Antibody variants against Rhizobium meliloti protein R02472

The target is the uncharacterized protein R02472: MRAAAPALSLLLCCTAPANAQQPEPDCRKAVSQMDLNICADQDYRAADAELNKTYRLVVAAMQATDKELGDIDAAYAGALEALKKAQRAWIGYRDGQCELAGFEARGGSMEPMLVSGCLAELTRKRTAELKELMESAEN

The starting antibody Fv, with heavy (HC) and light (LC) chains each numbered sequentially: VH: EVTLKESGPALVKPTQTLTLTCTFSGFPPESVYDEDGWIRQPPGKALEWLANIEEFDTKYYNPSLKNRLTISKDTSKNQVVLTMTNMDPVDTATYYCARSHLSSIYVWGQGTMVTVSS VL: DIQMTQSPSSLSASVGDRVTITCLASEDISNFLAWYQQKPGKAPKLLIYAASFLQSGVPSRFSGSGSGTDYTLTISSLQPEDFATYYCQQNYSSSWTFGGGTKVEIK

Structure prediction before any mutation:
Amino acid sequence: MRAAAPALSLLLCCTAPANAQQPEPDCRKAVSQMDLNICADQDYRAADAELNKTYRLVVAAMQATDKELGDIDAAYAGALEALKKAQRAWIGYRDGQCELAGFEARGGSMEPMLVSGCLAELTRKRTAELKELMESAEN
Amino acid sequence: EVTLKESGPALVKPTQTLTLTCTFSGFPPESVYDEDGWIRQPPGKALEWLANIEEFDTKYYNPSLKNRLTISKDTSKNQVVLTMTNMDPVDTATYYCARSHLSSIYVWGQGTMVTVSS
Amino acid sequence: DIQMTQSPSSLSASVGDRVTITCLASEDISNFLAWYQQKPGKAPKLLIYAASFLQSGVPSRFSGSGSGTDYTLTISSLQPEDFATYYCQQNYSSSWTFGGGTKVEIK
């Protein structure tokens, strides 16, 4: 619990050790803080799955852009590299901001819920940004 | 836990083509940010990145070696293959396969020593 | 290519010493930097990612800092198992480059 939990999130973002080993609650009925923490994590995982689906589509769109532009001039390609750079920077922002959001309940049982809720919200906003980028590329 | 193992020849003659295979095992979580690739290390020298391959078969090559390298993957066999043409004694090195997450290499194979000599 | 200049190339230290290793990038790499430890005859092992985040299972005596072009790996109290060669790696561009390495030897 020491140094492992915050360092794991960047490379092992899906390790929620308690959640994998216990039945998950019905989140329509969750009222305990433990159940609310689990449900906030489930909401984040759902948001993350939608982001990953969207990101795959944007990668394909940027590959197509780079092929089209690169056929004109090799120096014009670079859209996929820019997308990857932007996404990595955004992940760092998301994780830092949401660690900060948890400080309202630092050391308390609510802290994981605040972190997961922040992660879900920022992830959905990013998904919307990527969808808008893809719509612009189709024009 | 994901583990990686390199296989291929230990000795190659100059001008020959080297083919190395990396076999992945374990039950890794899939991530859109993961890439598989190859790094080499000449004896007593620094690490040198060679190539990566990611989802949708996008490939990245070290520009100084680009004309000599081909990377491919066979998902049915959990394998990533590196081919390097026109081998020279200066290419003598330990070759590692690797998996990265967000471009940081979090798992390395044990490495395979490839010697290029006549 | 983004060049990584790592210093020192080697150093000698005693158990318990504070050790500092630096990497200079030829351009701003925005904290897209990793540190690796390599023991003789072994594959490298990830210590630090994104300049300052500790990989799971890595002891807390290791820390990373820096920004822009200047990055530092610190071992706060050197242990016998820390005698190894350390490498930085920029992963800002799609063409990764490593520092030349720093060999840490027992005094």
């Amino acid at each position: 619990m020491r140094a492992a939990a915050p360092a794991l999130s960047l490379l092992l973002c899906c390790t929620a050790p308690a959640n994998a080993q216990q039945p998950e609650p019905d989140c329509r009925k969750a009222v305990s803080q433990m159940d609310l923490n689990i449900c906030a994590d489930q909401d984040y995982r759902a948001a993350d799955a939608e982001l990953n689906k969207t990101y795959r589509l944007v990668v394909a769109a940027m590959q197509a852009t780079d092929k089209e532009l690169g056929d004109i001039d090799a120096a014009y390609a670079g859209a996929l590299e820019a997308l990857k750079k932007a996404q990595r920077a955004w992940i760092g922002y998301r994780d830092g901001q949401c660690e900060l959001a948890g400080f309202e309940a630092r050391g308390g049982s609510m802290e994981p819920m605040l972190v997961s809720g922040c992660l879900a919200e920022l992830t959905r906003k990013r998904t919307a940004e990527l969808k808008e980028l893809m719509e612009s590329a189709e024009n | 836990e994901v583990t990686l193992k390199e296989s291929g020849p230990a000795l190659v003659k100059p001008t020959q083509t080297l083919t190395l295979t990396c076999t992945f095992s374990g039950f890794p979580p899939e991530s859109v940010y993961d890439e598989d690739g190859w790094i080499r290390q000449p004896p007593g020298k620094a690490l040198e990145w060679l190539a990566n391959i990611e989802e949708f078969d996008t490939k990245y090559y070290n520009p100084s070696l680009k004309n000599r390298l081909t990377i491919s993957k066979d998902t049915s066999k959990n394998q990533v293959v590196l081919t390097m043409t026109n081998m020279d004694p200066v290419d003598t090195a330990t070759y590692y396969c690797a998996r990265s997450h967000l471009s940081s290499i979090y798992v390395w194979g044990q490495g395979t020593m490839v010697t290029v000599s006549s | 290519d983004i060049q990584m200049t790592q210093s020192p190339s080697s150093l000698s230290a005693s158990v318990g010493d504070r050790v500092t290793i630096t990497c200079l990038a030829s351009e701003d790499i925005s904290n897209f930097l990793a540190w690796y430890q390599q023991k003789p005859g072994k594959a490298p092992k990830l210590l630090i990612y994104a300049a300052s985040f500790l990989q799971s299972g890595v002891p807390s005596r290791f820390s990373g800092s820096g920004s822009g072009t200047d990055y530092t790996l610190t071992i706060s109290s050197l242990q016998p198992e820390d005698f190894a060669t350390y490498y930085c790696q920029q992963n800002y561009s799609s063409s990764w480059t490593f520092g030349g390495g720093t060999k840490v030897e027992i005094k």

All structures and binding outcomes here come from computation, and none has been measured.

1. LC Y92D replaces a CDR-L3 tyrosine that rests against target K85. Predicted affinity decreases, so the starting antibody remains the working design. The aspartate only grazes target K85 and R88, and HC L102 loses its packing against R88. Lost packing may contribute, but the whole antibody also shifts, which leaves the cause uncertain.

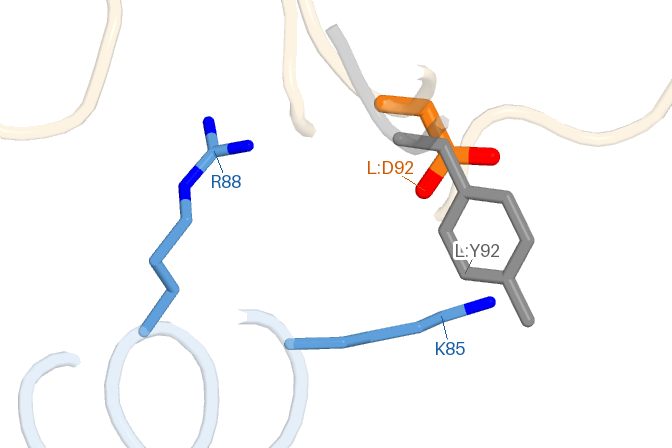
LC Y92D near target K85 and R88, with the old side chain gray, the new one orange and target residues blue. The close-ups each come from a single predicted structure, whose polar contacts are dashed; the text goes by what most predictions agree on, which may be fewer bonds.

2. LC Y92D+S93D changes the same tyrosine, which lies on target K85, and a serine that brushes target E81. The pair is predicted to be tolerated, but brings no gain and is not kept. Both aspartates make only marginal contact. Since the K85 packing is missing here too, its absence alone cannot explain the previous result.

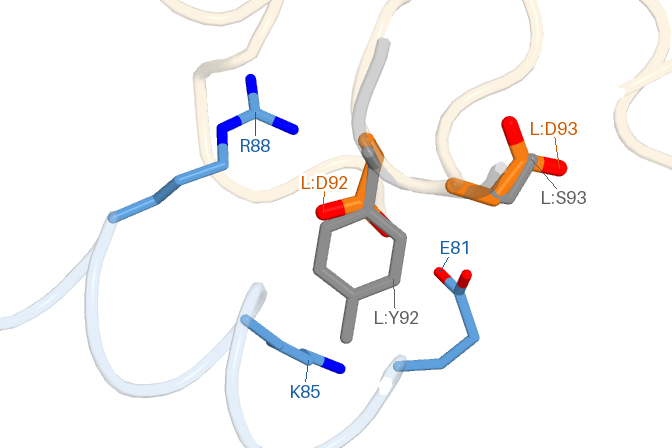
LC Y92D+S93D with target E81, K85 and R88.

3. HC V32P + LC F32Y alters a CDR-H1 valine nestled against target helix residues N52, Y55 and R56, and a CDR-L1 phenylalanine lying on target R88. Predicted affinity increases, and this becomes the working design. Both new residues keep those partners. Hydrogen bonds form from the HC E30 backbone to target R56 and from HC Y60 to target E81, while LC Y92 leaves target K85. Proline may stiffen its loop in a suitable shape, but neither mutation can be credited separately.

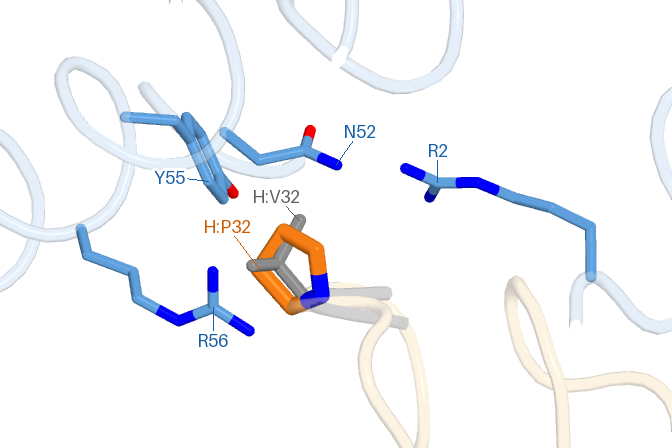
HC V32P with target N52, Y55 and R56.

4. LC F53S removes a CDR-L2 ring that has no persistent contact with the target. There is a slight predicted gain, and the mutation is carried forward. Serine makes no lasting contact either, so the contacts do not explain the improvement.

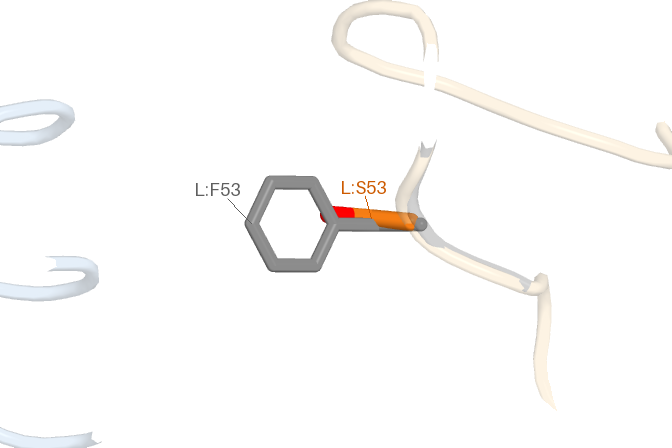
LC F53S, with the earlier binder overlaid on the new pose and no target residue near enough to draw.

5. HC E30S+H101Y changes a CDR-H1 glutamate whose backbone hydrogen-bonds to target R56, and a CDR-H3 histidine without a regular partner. Predicted affinity is about the same, and the working design stands. HC S30 retains the bond, which needs no particular side chain, while HC Y101 finds no stable contact.

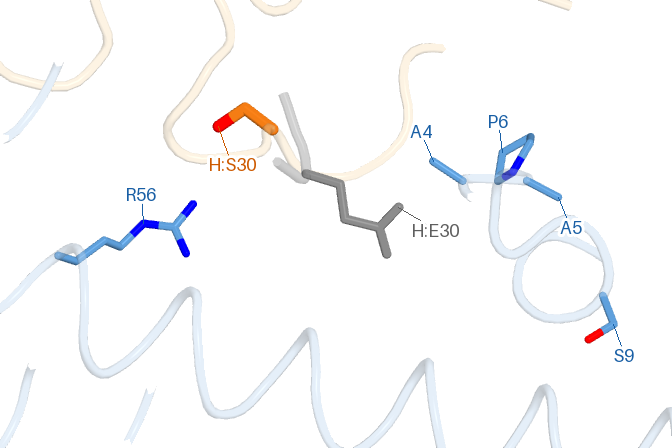
HC E30S with target A4, A5, P6, S9 and R56.

6. HC P32Y puts an aromatic ring where proline meets target N52, Y55 and R56. The result is a large predicted loss, so proline stays. The complex cannot be modelled reliably, leaving the new contacts unknown. Tyrosine may be too bulky to sit against this helix.

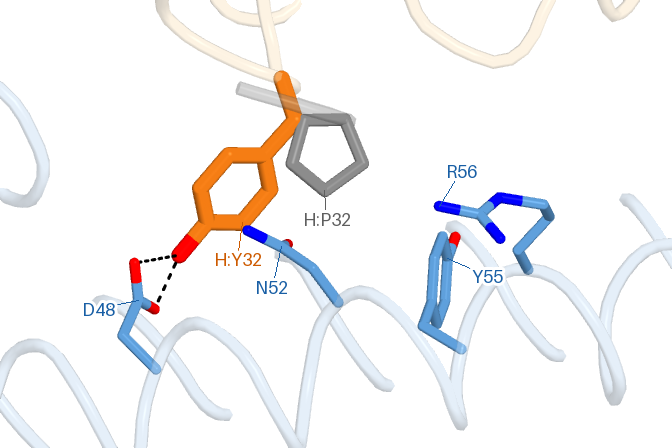
HC P32Y with target D48, N52, Y55 and R56.

7. HC E54D shortens a CDR-H2 side chain that forms a salt bridge with target K84. The mutation is predicted to be advantageous and joins the working design. Aspartate preserves the bridge, while HC T58 gains a hydrogen bond to target K84 and HC Y33 gains one to target N52. With the charge unchanged, geometry is the likely reason: the shorter acid may hold the lysine where neighboring groups can also reach it.

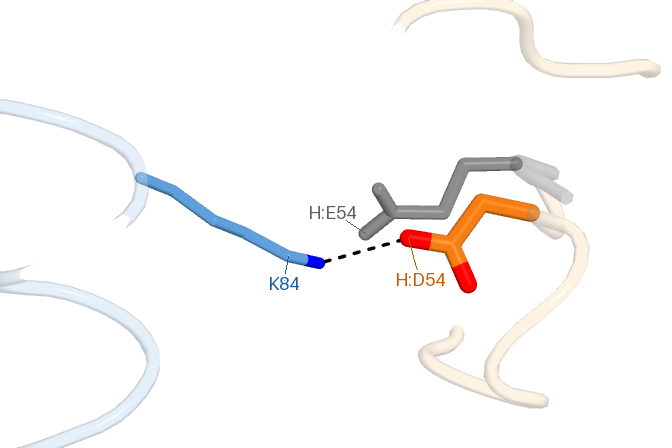
HC E54D with target K84.

8. HC D34T replaces a CDR-H1 aspartate that does not consistently touch the target. Predicted affinity decreases slightly, and aspartate is retained. Threonine also lacks a partner, and the bond between neighboring HC Y33 and target N52 disappears. The effect may be indirect, through the shape of the loop.

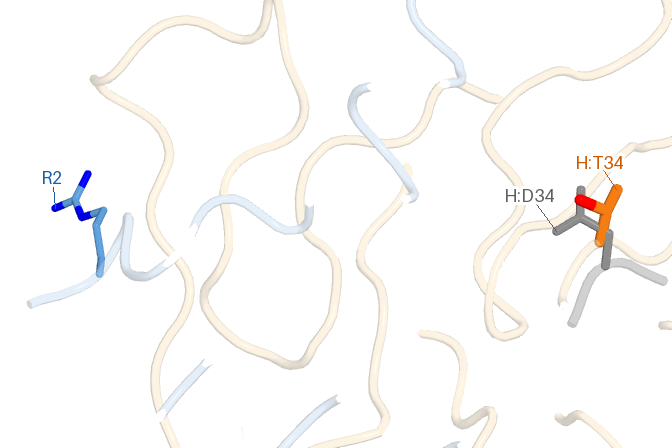
HC D34T with target R2.

9. HC P32Q exchanges the proline against target N52, Y55 and R56 for a flexible, polar residue. This is predicted to be severely damaging and is set aside. Glutamine hydrogen-bonds to N52 and still touches Y55, but both it and HC E55 fail to pack against target R56. The new bond apparently cannot replace a compact fit.

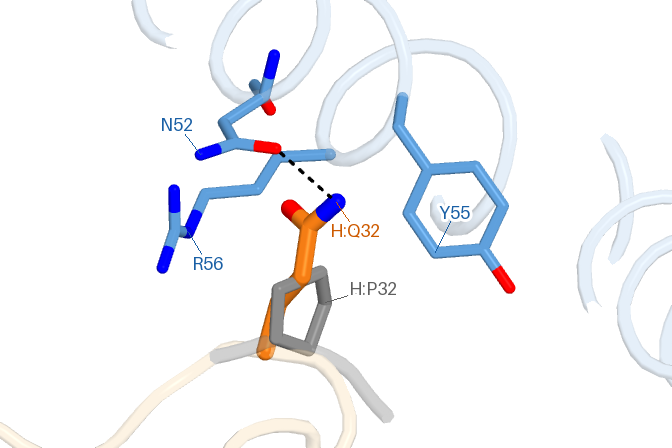
HC P32Q with target N52, Y55 and R56.

10. HC E30N + LC Y49W changes a glutamate that now only skims target R56, and a framework tyrosine touching target M1. Predicted affinity holds level, so neither is adopted. The asparagine backbone bonds to R56, and tryptophan lies against target A7, L10 and L11. These added contacts near the target's N-terminus seem to be worth little.

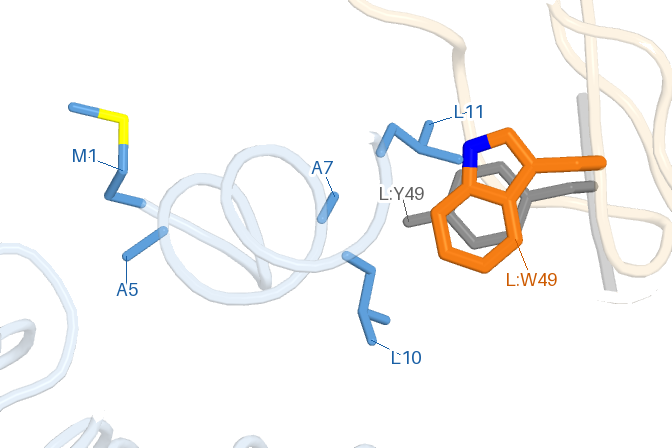
LC Y49W with target M1, A5, A7, L10 and L11.

11. HC T58Y + LC Y32D replaces a CDR-H2 threonine hydrogen-bonded to target K84 and the tyrosine lying on target R88. Predicted affinity decreases sharply, and the pair is discarded. HC Y58 now leans on target L80, LC D32 forms a salt bridge with target R88, and HC Y60 loses hold of target E81. Either added bulk near K84 or the missing ring on R88 could be responsible.

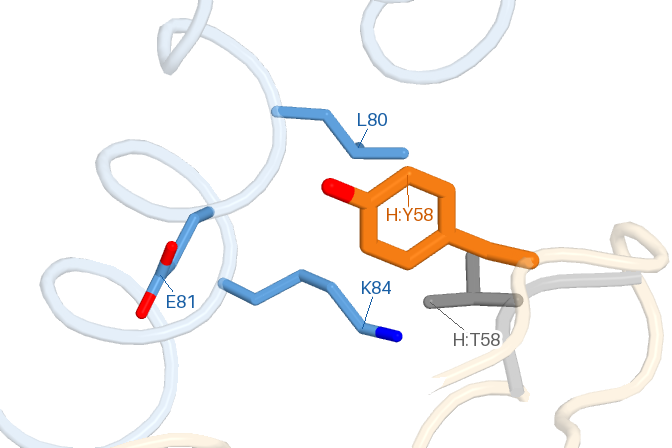
HC T58Y with target L80, E81 and K84.

12. HC E30P + LC N91D alters the glutamate at the edge of target R56 and a CDR-L3 asparagine that bonds to target R88 through both backbone and side chain. The design is predicted to be neutral and is not taken forward. Proline stays peripheral, while aspartate keeps the backbone bond and forms a salt bridge with R88. The cost of stripping water from a charge may offset the attraction.

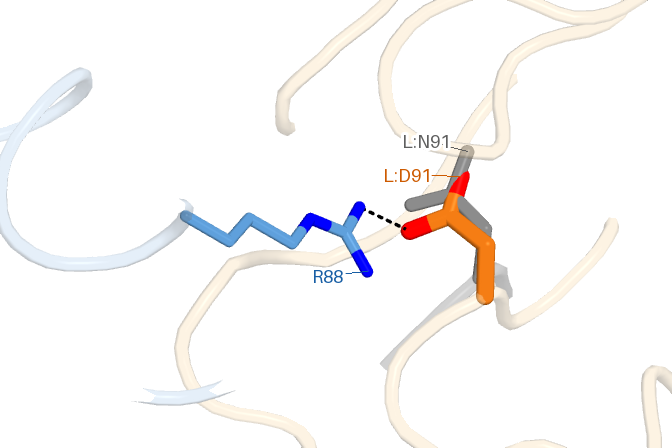
LC N91D with target R88.

13. HC H101W enlarges the CDR-H3 histidine, which now touches target M1 and bonds to the backbone of target R2. There is no clear predicted gain or loss, and histidine stays. Tryptophan keeps both interactions and adds packing against R2. Hydrogen bonds lost elsewhere, to target N52 and K84, may cancel any benefit.

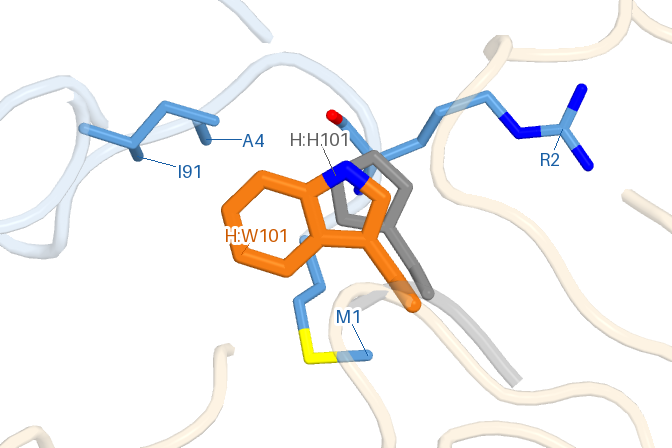
HC H101W with target M1, R2, A4 and I91.

14. HC E55D+T58S trims a CDR-H2 glutamate that lies along target R56 and pairs with its charge, and the threonine bonded to target K84. Predicted affinity scarcely moves, leaving the working design unchanged. Aspartate loses the packing but keeps the salt bridge, and serine keeps the hydrogen bond. The acid and hydroxyl groups probably matter more than the extra carbons.

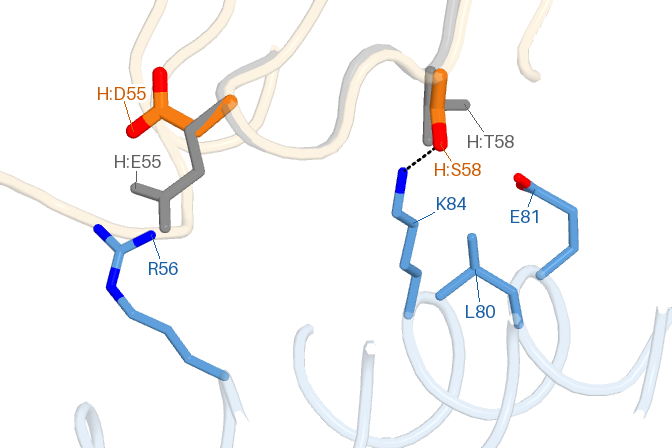
HC E55D+T58S with target R56, L80, E81 and K84.

15. HC P32M + LC N91Y replaces the proline on target N52, Y55 and R56 and the asparagine bonded to target R88. A large predicted loss follows, and neither is kept. Methionine touches N52 and Y55 but misses R56. Tyrosine retains the backbone bond to R88 and trades the side-chain bond for packing. Earlier results at HC position 32 make methionine a plausible cause, although tyrosine may contribute.

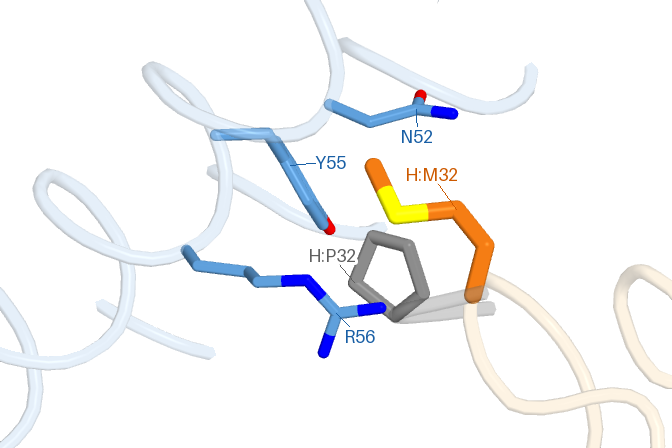
HC P32M with target N52, Y55 and R56.

16. HC P29W swaps a CDR-H1 proline with no lasting target contact for a large ring. It is predicted to be tolerated without benefit, and is not adopted. Tryptophan finds no regular partner either, which suggests that this part of the loop has room to spare.

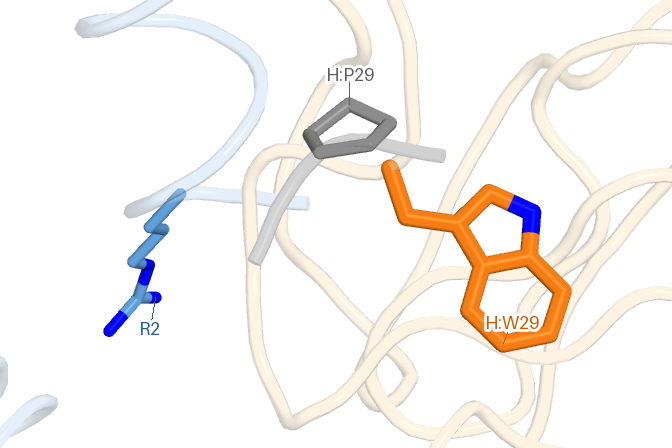
HC P29W with target R2.

17. HC E30P+H101Y changes the glutamate grazing target R56 and the histidine contacting target M1 and R2. Predicted affinity is essentially unchanged, and the working design stands. The proline backbone bonds to R56, while tyrosine rests against target M1, R2 and A5 without histidine's hydrogen bond. Again, extra N-terminal contact appears to add little.

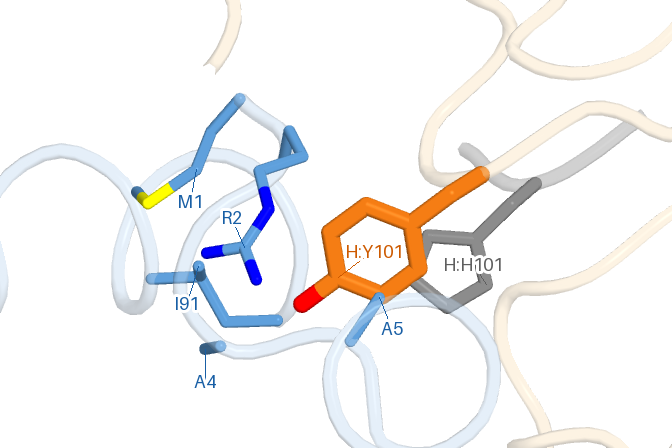
HC H101Y with target M1, R2, A4, A5 and I91.

The best design overall is design 7, carrying HC V32P+E54D and LC F32Y+F53S. It shows a large predicted gain over the start, and its interface is modelled with confidence.

Its sequence is: VH: EVTLKESGPALVKPTQTLTLTCTFSGFPPESPYDEDGWIRQPPGKALEWLANIDEFDTKYYNPSLKNRLTISKDTSKNQVVLTMTNMDPVDTATYYCARSHLSSIYVWGQGTMVTVSS VL: DIQMTQSPSSLSASVGDRVTITCLASEDISNYLAWYQQKPGKAPKLLIYAASSLQSGVPSRFSGSGSGTDYTLTISSLQPEDFATYYCQQNYSSSWTFGGGTKVEIK

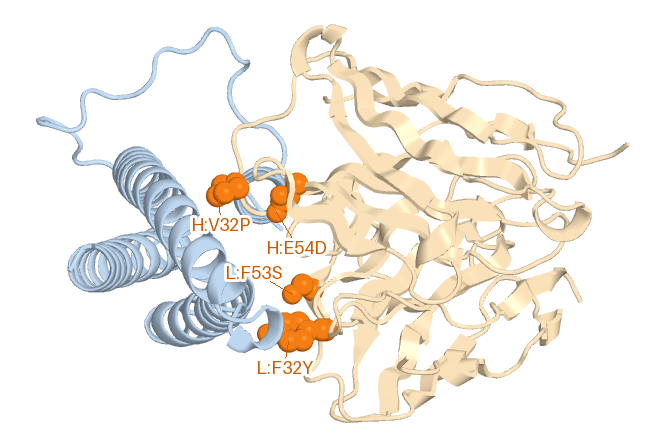
The whole final complex, with the target pale blue, the binder pale orange and side chains that differ from the start as orange spheres.

The predictions favor a close fit to the target's helical stretches at N52 to Q63 and E81 to I91. Against target N52, Y55 and R56, they favor a compact residue at HC position 32, proline in the best design. Beside it, HC Y33 spans both stretches, and HC F56 covers target R56 and V59, though neither was varied.

Around the target's basic residues, the predictions favor acids and small hydroxyl groups: aspartate at HC 54 and threonine or serine at HC 58 for target K84, and either acid at HC 55 for target R56. HC Y60 adds hydrogen bonds to target E81 and K84. Target R88 is held by an aromatic ring at LC 32, asparagine or aspartate at LC 91, and the backbone of HC L102.

The predictions disfavor long or bulky residues at HC 32, the combination HC T58Y + LC Y32D, LC Y92D on its own and, mildly, HC D34T. Changes at HC 29, 30 and 101, and added contacts with the target's N-terminal segment, bring no clear predicted advantage.